Student: Which surface of the plant transcription factor Pcc1 does this nanobody cover? Here are the sequences, each numbered sequentially, with no antibody scheme.

Target: MASTTPHDQPQWEFSCDMELDFGSEEHASIVYAALAVDKELQPDKVKRGMTVSDGKLSVHFEATEARFLRASFSAFVDVLTLATKTIEQFGQEMKL

Starting nanobody: EVQVVESGGGLVQPGGSLRLSCAASGFPSGSSIKSVGWYRQAPGNQHERVAIILRRILRVYPDSVKGRFTISRDNAKNTGYLQMNSLKSEDTAVYYCATSDGDGFSPDFKYWGQGTQVTVSS

Tutor: It covers a strand edge and the neighboring helix. In the binder's CDR2, Ile57, Arg59 and Tyr61 form backbone hydrogen bonds with target Asp21, Glu19 and Asp17. Between them, Leu58 and Val60 rest on a hydrophobic patch around target Met18 and Phe73, while Phe105 of CDR3 lies against the helix. All the structures are computed models, and every binding outcome is predicted from them rather than measured.

Student: With that as the parent sequence, what does R55L+I57L+F105W do?

Tutor: It is predicted to destabilize the complex greatly. In the parent, Arg55 forms a salt bridge with target Glu88, Ile57 nestles against target Leu20, Phe22 and Leu96, and Phe105 covers target Leu80, Thr81 and Thr84. The mutant removes a charge and reshapes two hydrophobic side chains. It cannot be placed reliably, and no single mutation can take the blame.

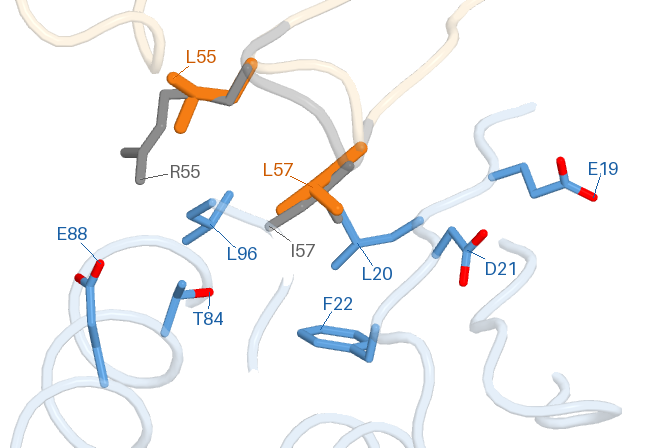
Binder mutations I57L and R55L, with old side chains gray, new ones orange and target residues, including Leu20, Phe22, Glu88 and Leu96, blue. Each close-up shows one of several predicted models, with close polar atoms joined by dashes; only those that persist from model to model count as bonds in the text.

Student: What about I57R alone?

Tutor: That mutant is far less likely to bind, by the model. No dependable arrangement emerges, plausibly because target Leu20, Phe22 and Leu96 suit a compact hydrocarbon and offer little to a long, charged arginine.

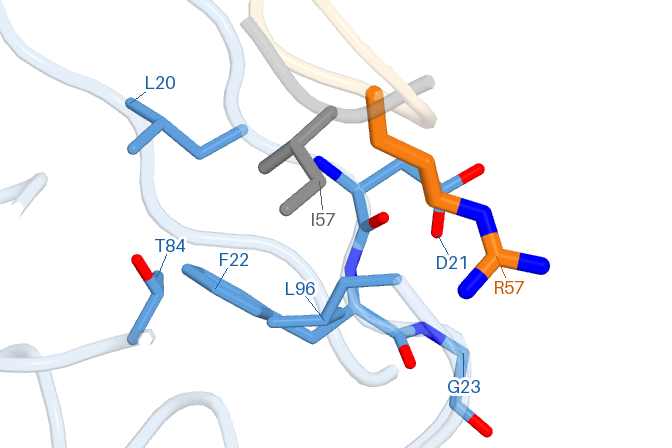
I57R laid onto the parent's pose, near target Leu20, Phe22 and Leu96.

Student: And L54K+R56F+F105G?

Tutor: Predicted binding is sharply reduced. Binder Leu54 only grazes target Phe73, and Arg56 brushes target Asp21, Lys95 and Leu96, whereas Phe105 sits firmly on the helix. Deleting that ring could be costly, but the mutant's position is uncertain and the other two mutations may contribute.

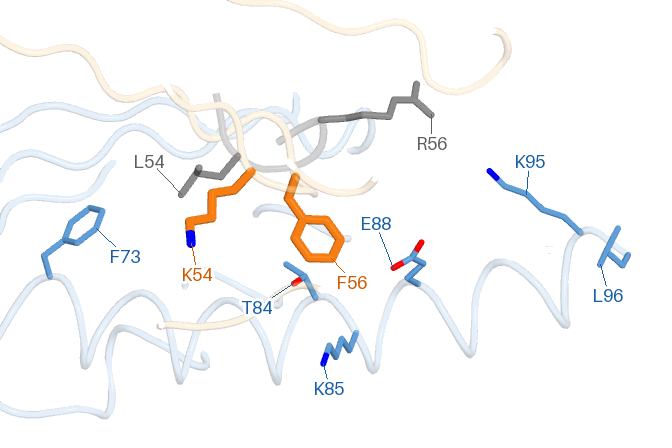
R56F and L54K, with target residues including Phe73, Lys95 and Leu96.

Student: How does R56T+Y61P+F105H fare?

Tutor: It is expected to reduce affinity greatly, leaving no trustworthy pose. Proline lacks an amide hydrogen and restricts the backbone, so it may disrupt the pairing of binder position 61 with target Asp17. Histidine also brings a more polar ring toward target Leu80. Neither effect can be separated from that of shortening Arg56.

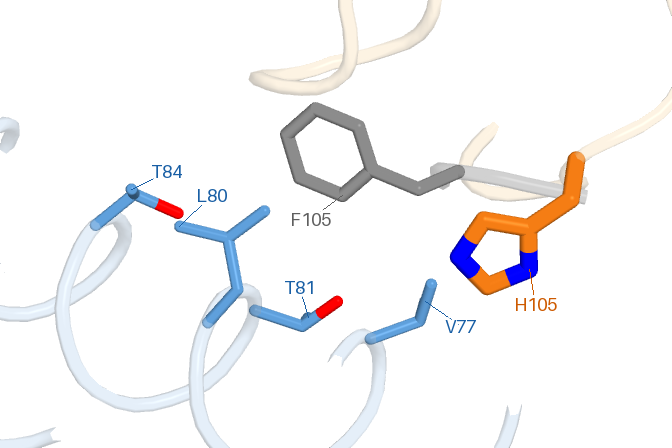
F105H beside target Val77, Leu80, Thr81 and Thr84.

Student: What happens with P28T?

Tutor: Predicted binding is essentially unchanged. Neither proline nor threonine at this CDR1 position keeps a lasting contact with the target, which fits the result. The parent sequence stays.

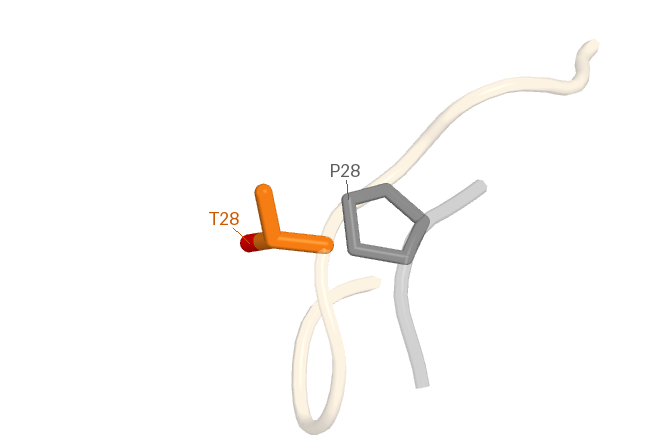
P28T, with no target residue close enough to draw.

Student: And S100I?

Tutor: The mutant is about as likely to bind as the parent, by the model, and is not kept. This CDR3 position makes no steady contact before or after, so the added hydrocarbon apparently finds nothing on the target to cover.

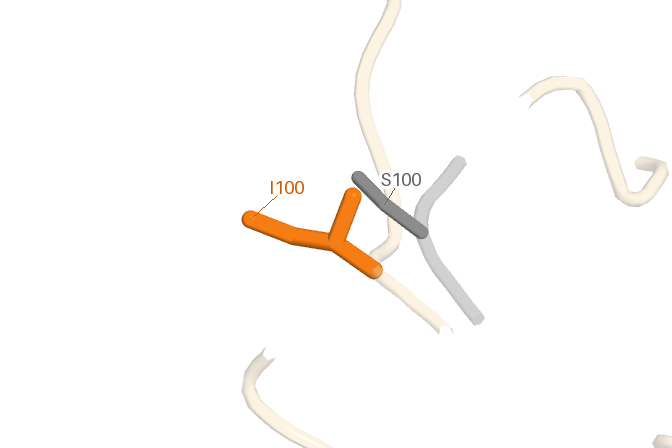
S100I, with no target residue within drawing range.

Student: What does Y61N do?

Tutor: It is predicted to destabilize the complex. Binder Tyr61 bonds to target Asp17 through its backbone, which asparagine could also do, yet the mutant has no reliable placement. That contact alone doesn't explain the loss.

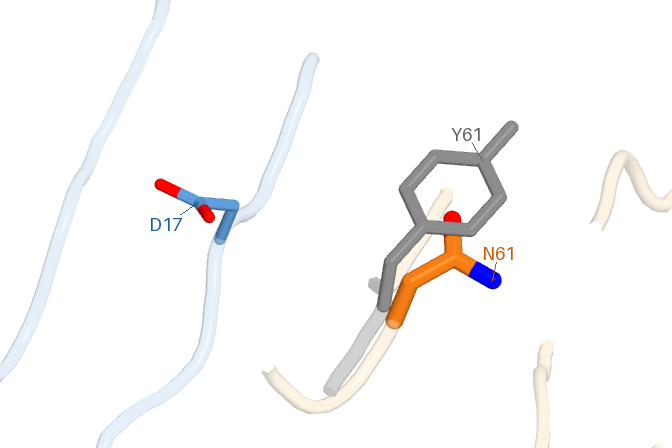
Y61N next to target Asp17.

Student: How about L58F?

Tutor: Expected affinity falls steeply. Binder Leu58 fits among target Met18, Leu20, Phe73 and Leu80, where strand meets helix. Phenylalanine is also hydrophobic, but its rigid ring may be too large for that space. With no credible mutant pose, crowding remains an inference.

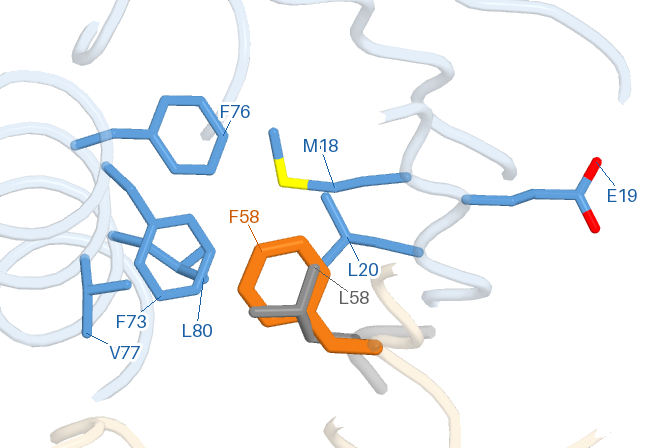
L58F among target residues including Met18, Leu20, Phe73 and Leu80.

Student: And V60W?

Tutor: Binding becomes much less likely, by the model. The binder's small valine lies against target Cys16, Met18 and Phe73, and its branched shape favors a strand. The tryptophan mutant finds no convincing fit, perhaps because its bulk holds the paired backbones apart.

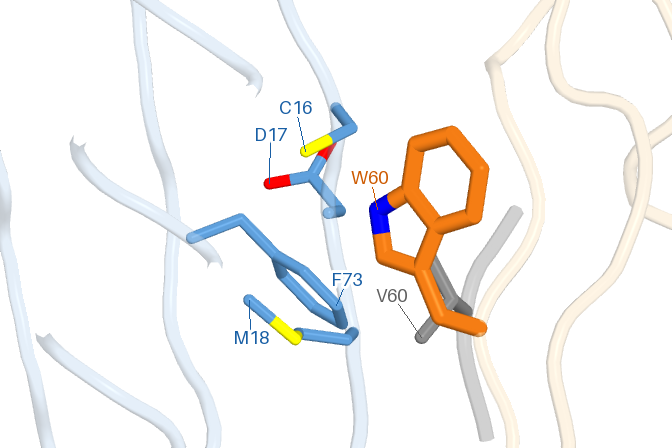
V60W with target Cys16, Asp17, Met18 and Phe73.

Student: What comes of P28A+S100D+G102E?

Tutor: Predicted binding is improved, and this becomes the parent sequence. None of the three positions touches the target steadily, before or after. Elsewhere, binder Ile57 trades its packing against target Leu20 for packing against Asp21. The mutations, which add two negative charges to CDR3, might alter loop shape, but the contacts don't explain the gain or single out its source.

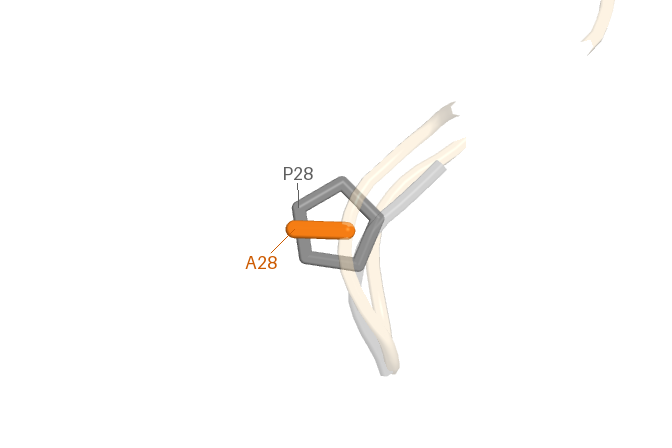
P28A, with no target residue near enough to show.

Student: On this new parent, what does R59I do?

Tutor: It is predicted to destabilize the complex severely. Binder Arg59 pairs with target Glu19 through the backbone, while the mutant cannot be positioned with confidence. Isoleucine could in principle keep that bond. Perhaps arginine's positive charge suits this acidic strand, although no salt bridge is seen from it.

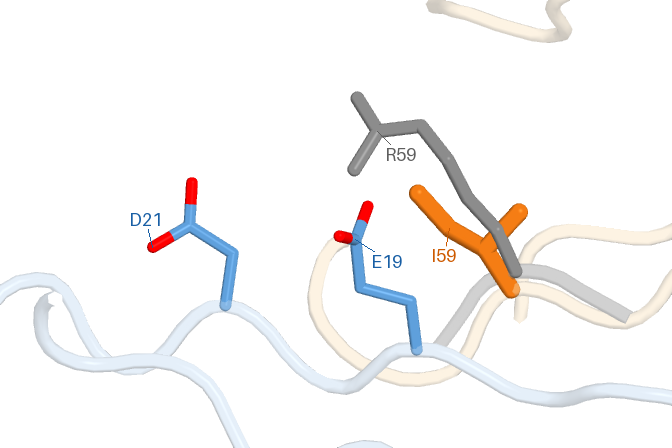
R59I beside target Glu19 and Asp21.

Student: What about R55F?

Tutor: Predicted binding is greatly reduced. In this parent, Arg55 has its salt bridge to target Glu88 and also leans on target Leu96. Phenylalanine replaces a flexible, charged chain with a rigid ring, and without a reliable pose it is unclear which difference matters.

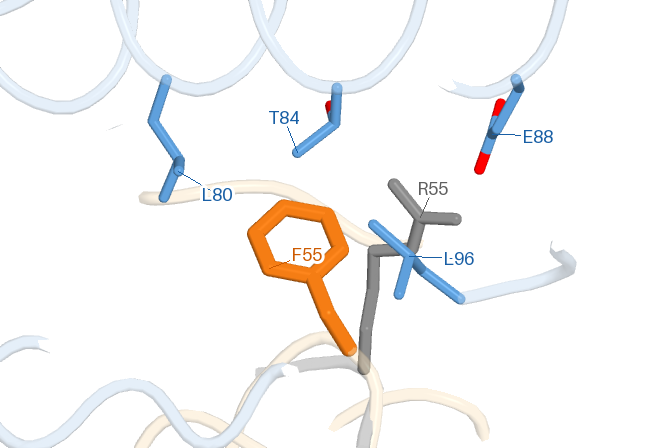
R55F laid onto the parent's pose, with target Leu80, Thr84, Glu88 and Leu96.

Student: And R55Y?

Tutor: This too is expected to reduce affinity sharply. Tyrosine's hydroxyl could offer target Glu88 a hydrogen bond, but no dependable complex appears. The two mutants suggest that an aromatic ring fits poorly at this point in CDR2.

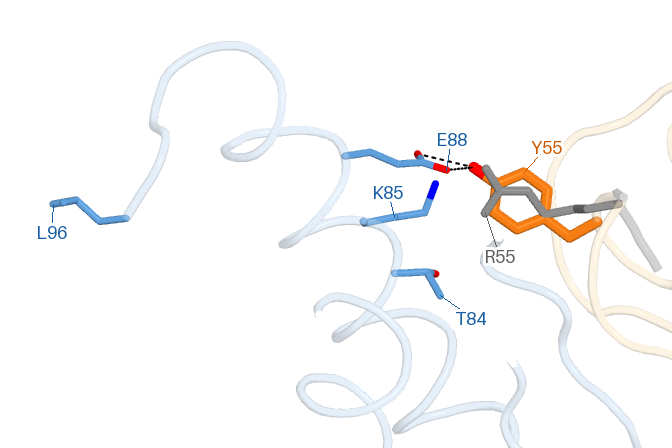
R55Y near target Thr84, Lys85, Glu88 and Leu96.

Student: How does Y61N behave in the current parent sequence?

Tutor: Here it is far less likely to bind, by the model. The parent still has the backbone bond to target Asp17, and the mutant again lacks a clear pose. Losses in both backgrounds suggest that the side chain matters, possibly because tyrosine favors strand geometry more than asparagine does.

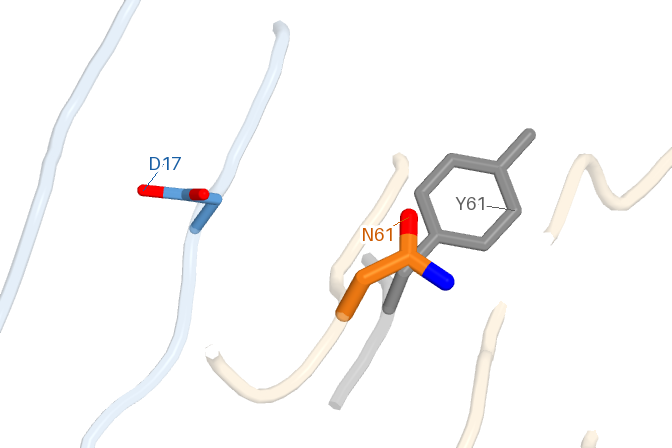
Y61N in the current parent, with target Asp17.

Student: What does L58Y give?

Tutor: A large predicted destabilization of the complex. Binder Leu58 now rests on target Met18 and Leu20, and the tyrosine mutant has no well-defined placement. As with phenylalanine, the ring may crowd the site, and burying a hydroxyl could add to the cost.

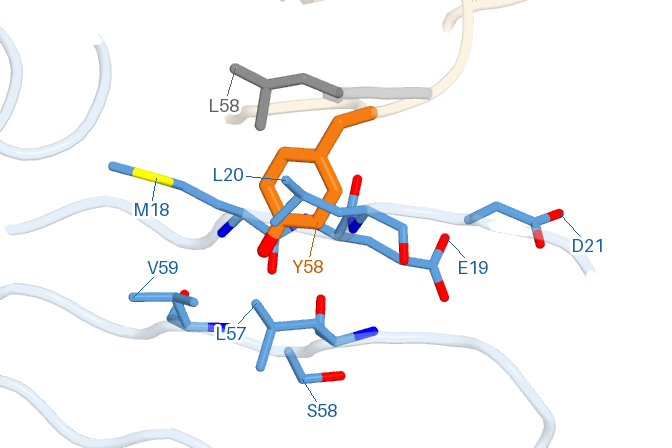
L58Y laid onto the parent's pose, with target residues including Met18, Glu19 and Leu20.

Student: And R55G?

Tutor: It is expected to enhance affinity, and the mutation is carried forward. Glycine gives up the salt bridge to target Glu88 and only skims target Leu96. The binder shifts, bringing its framework residues Tyr39 and His47 onto target Pro10, and its Arg49 onto target Trp12. The salt bridge is therefore dispensable in the model. Glycine's small size or backbone freedom may allow a repositioning that the aromatic rings do not.

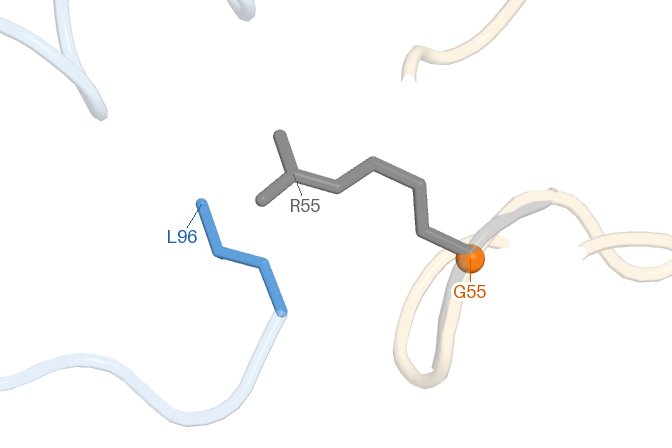
R55G near target Leu96, with the previous binder laid onto the new pose.

Student: Which design is best overall?

Tutor: The one carrying P28A+R55G+S100D+G102E. Its predicted binding is much improved over the start, although the modelled interface is only moderately confident.

Final nanobody: EVQVVESGGGLVQPGGSLRLSCAASGFASGSSIKSVGWYRQAPGNQHERVAIILGRILRVYPDSVKGRFTISRDNAKNTGYLQMNSLKSEDTAVYYCATDDEDGFSPDFKYWGQGTQVTVSS

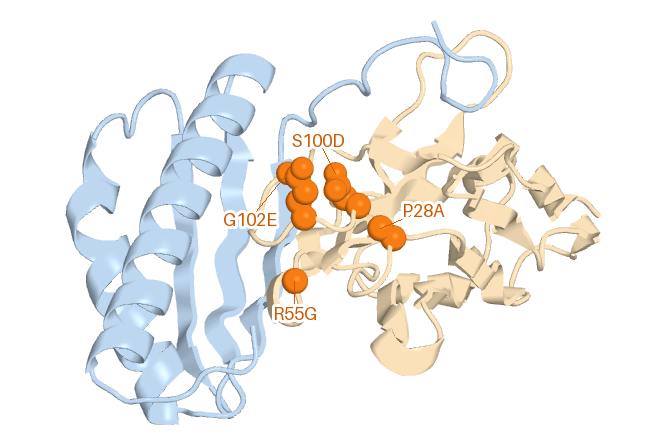
The whole final complex, with the target pale blue, the binder pale orange and side chains that differ from the start as orange spheres.

Student: So what does this target want from a binder?

Tutor: The predictions favor a CDR2 strand that pairs with target Asp17, Glu19 and Asp21 and presents modestly sized aliphatic side chains. Binder Ile57 meets target Phe22 and Leu96, Leu58 meets target Met18 and Leu20, and Val60 meets target Cys16, Met18 and Phe73. They also favor keeping the binder's Arg59 and Tyr61, even though those contacts run through the backbone, and glycine at position 55.

Around that core, binder Phe105 covers target Val77, Leu80 and Thr81. A hydrophobic ring seems suitable there, though it is never mutated alone. Binder Arg56 lies against target Lys95 and Leu96. The framework widens the interface over target Pro10 and Trp12, and adds salt bridges from Arg49 to target Glu13 and from Lys66 to target Asp17.

On the binder, the predictions argue against aromatic rings at 55 or 58, tryptophan at 60, arginine at 57, isoleucine at 59 and asparagine at 61. They favor preserving the close fit of the paired strand while leaving room for change beside it and in loops away from the target.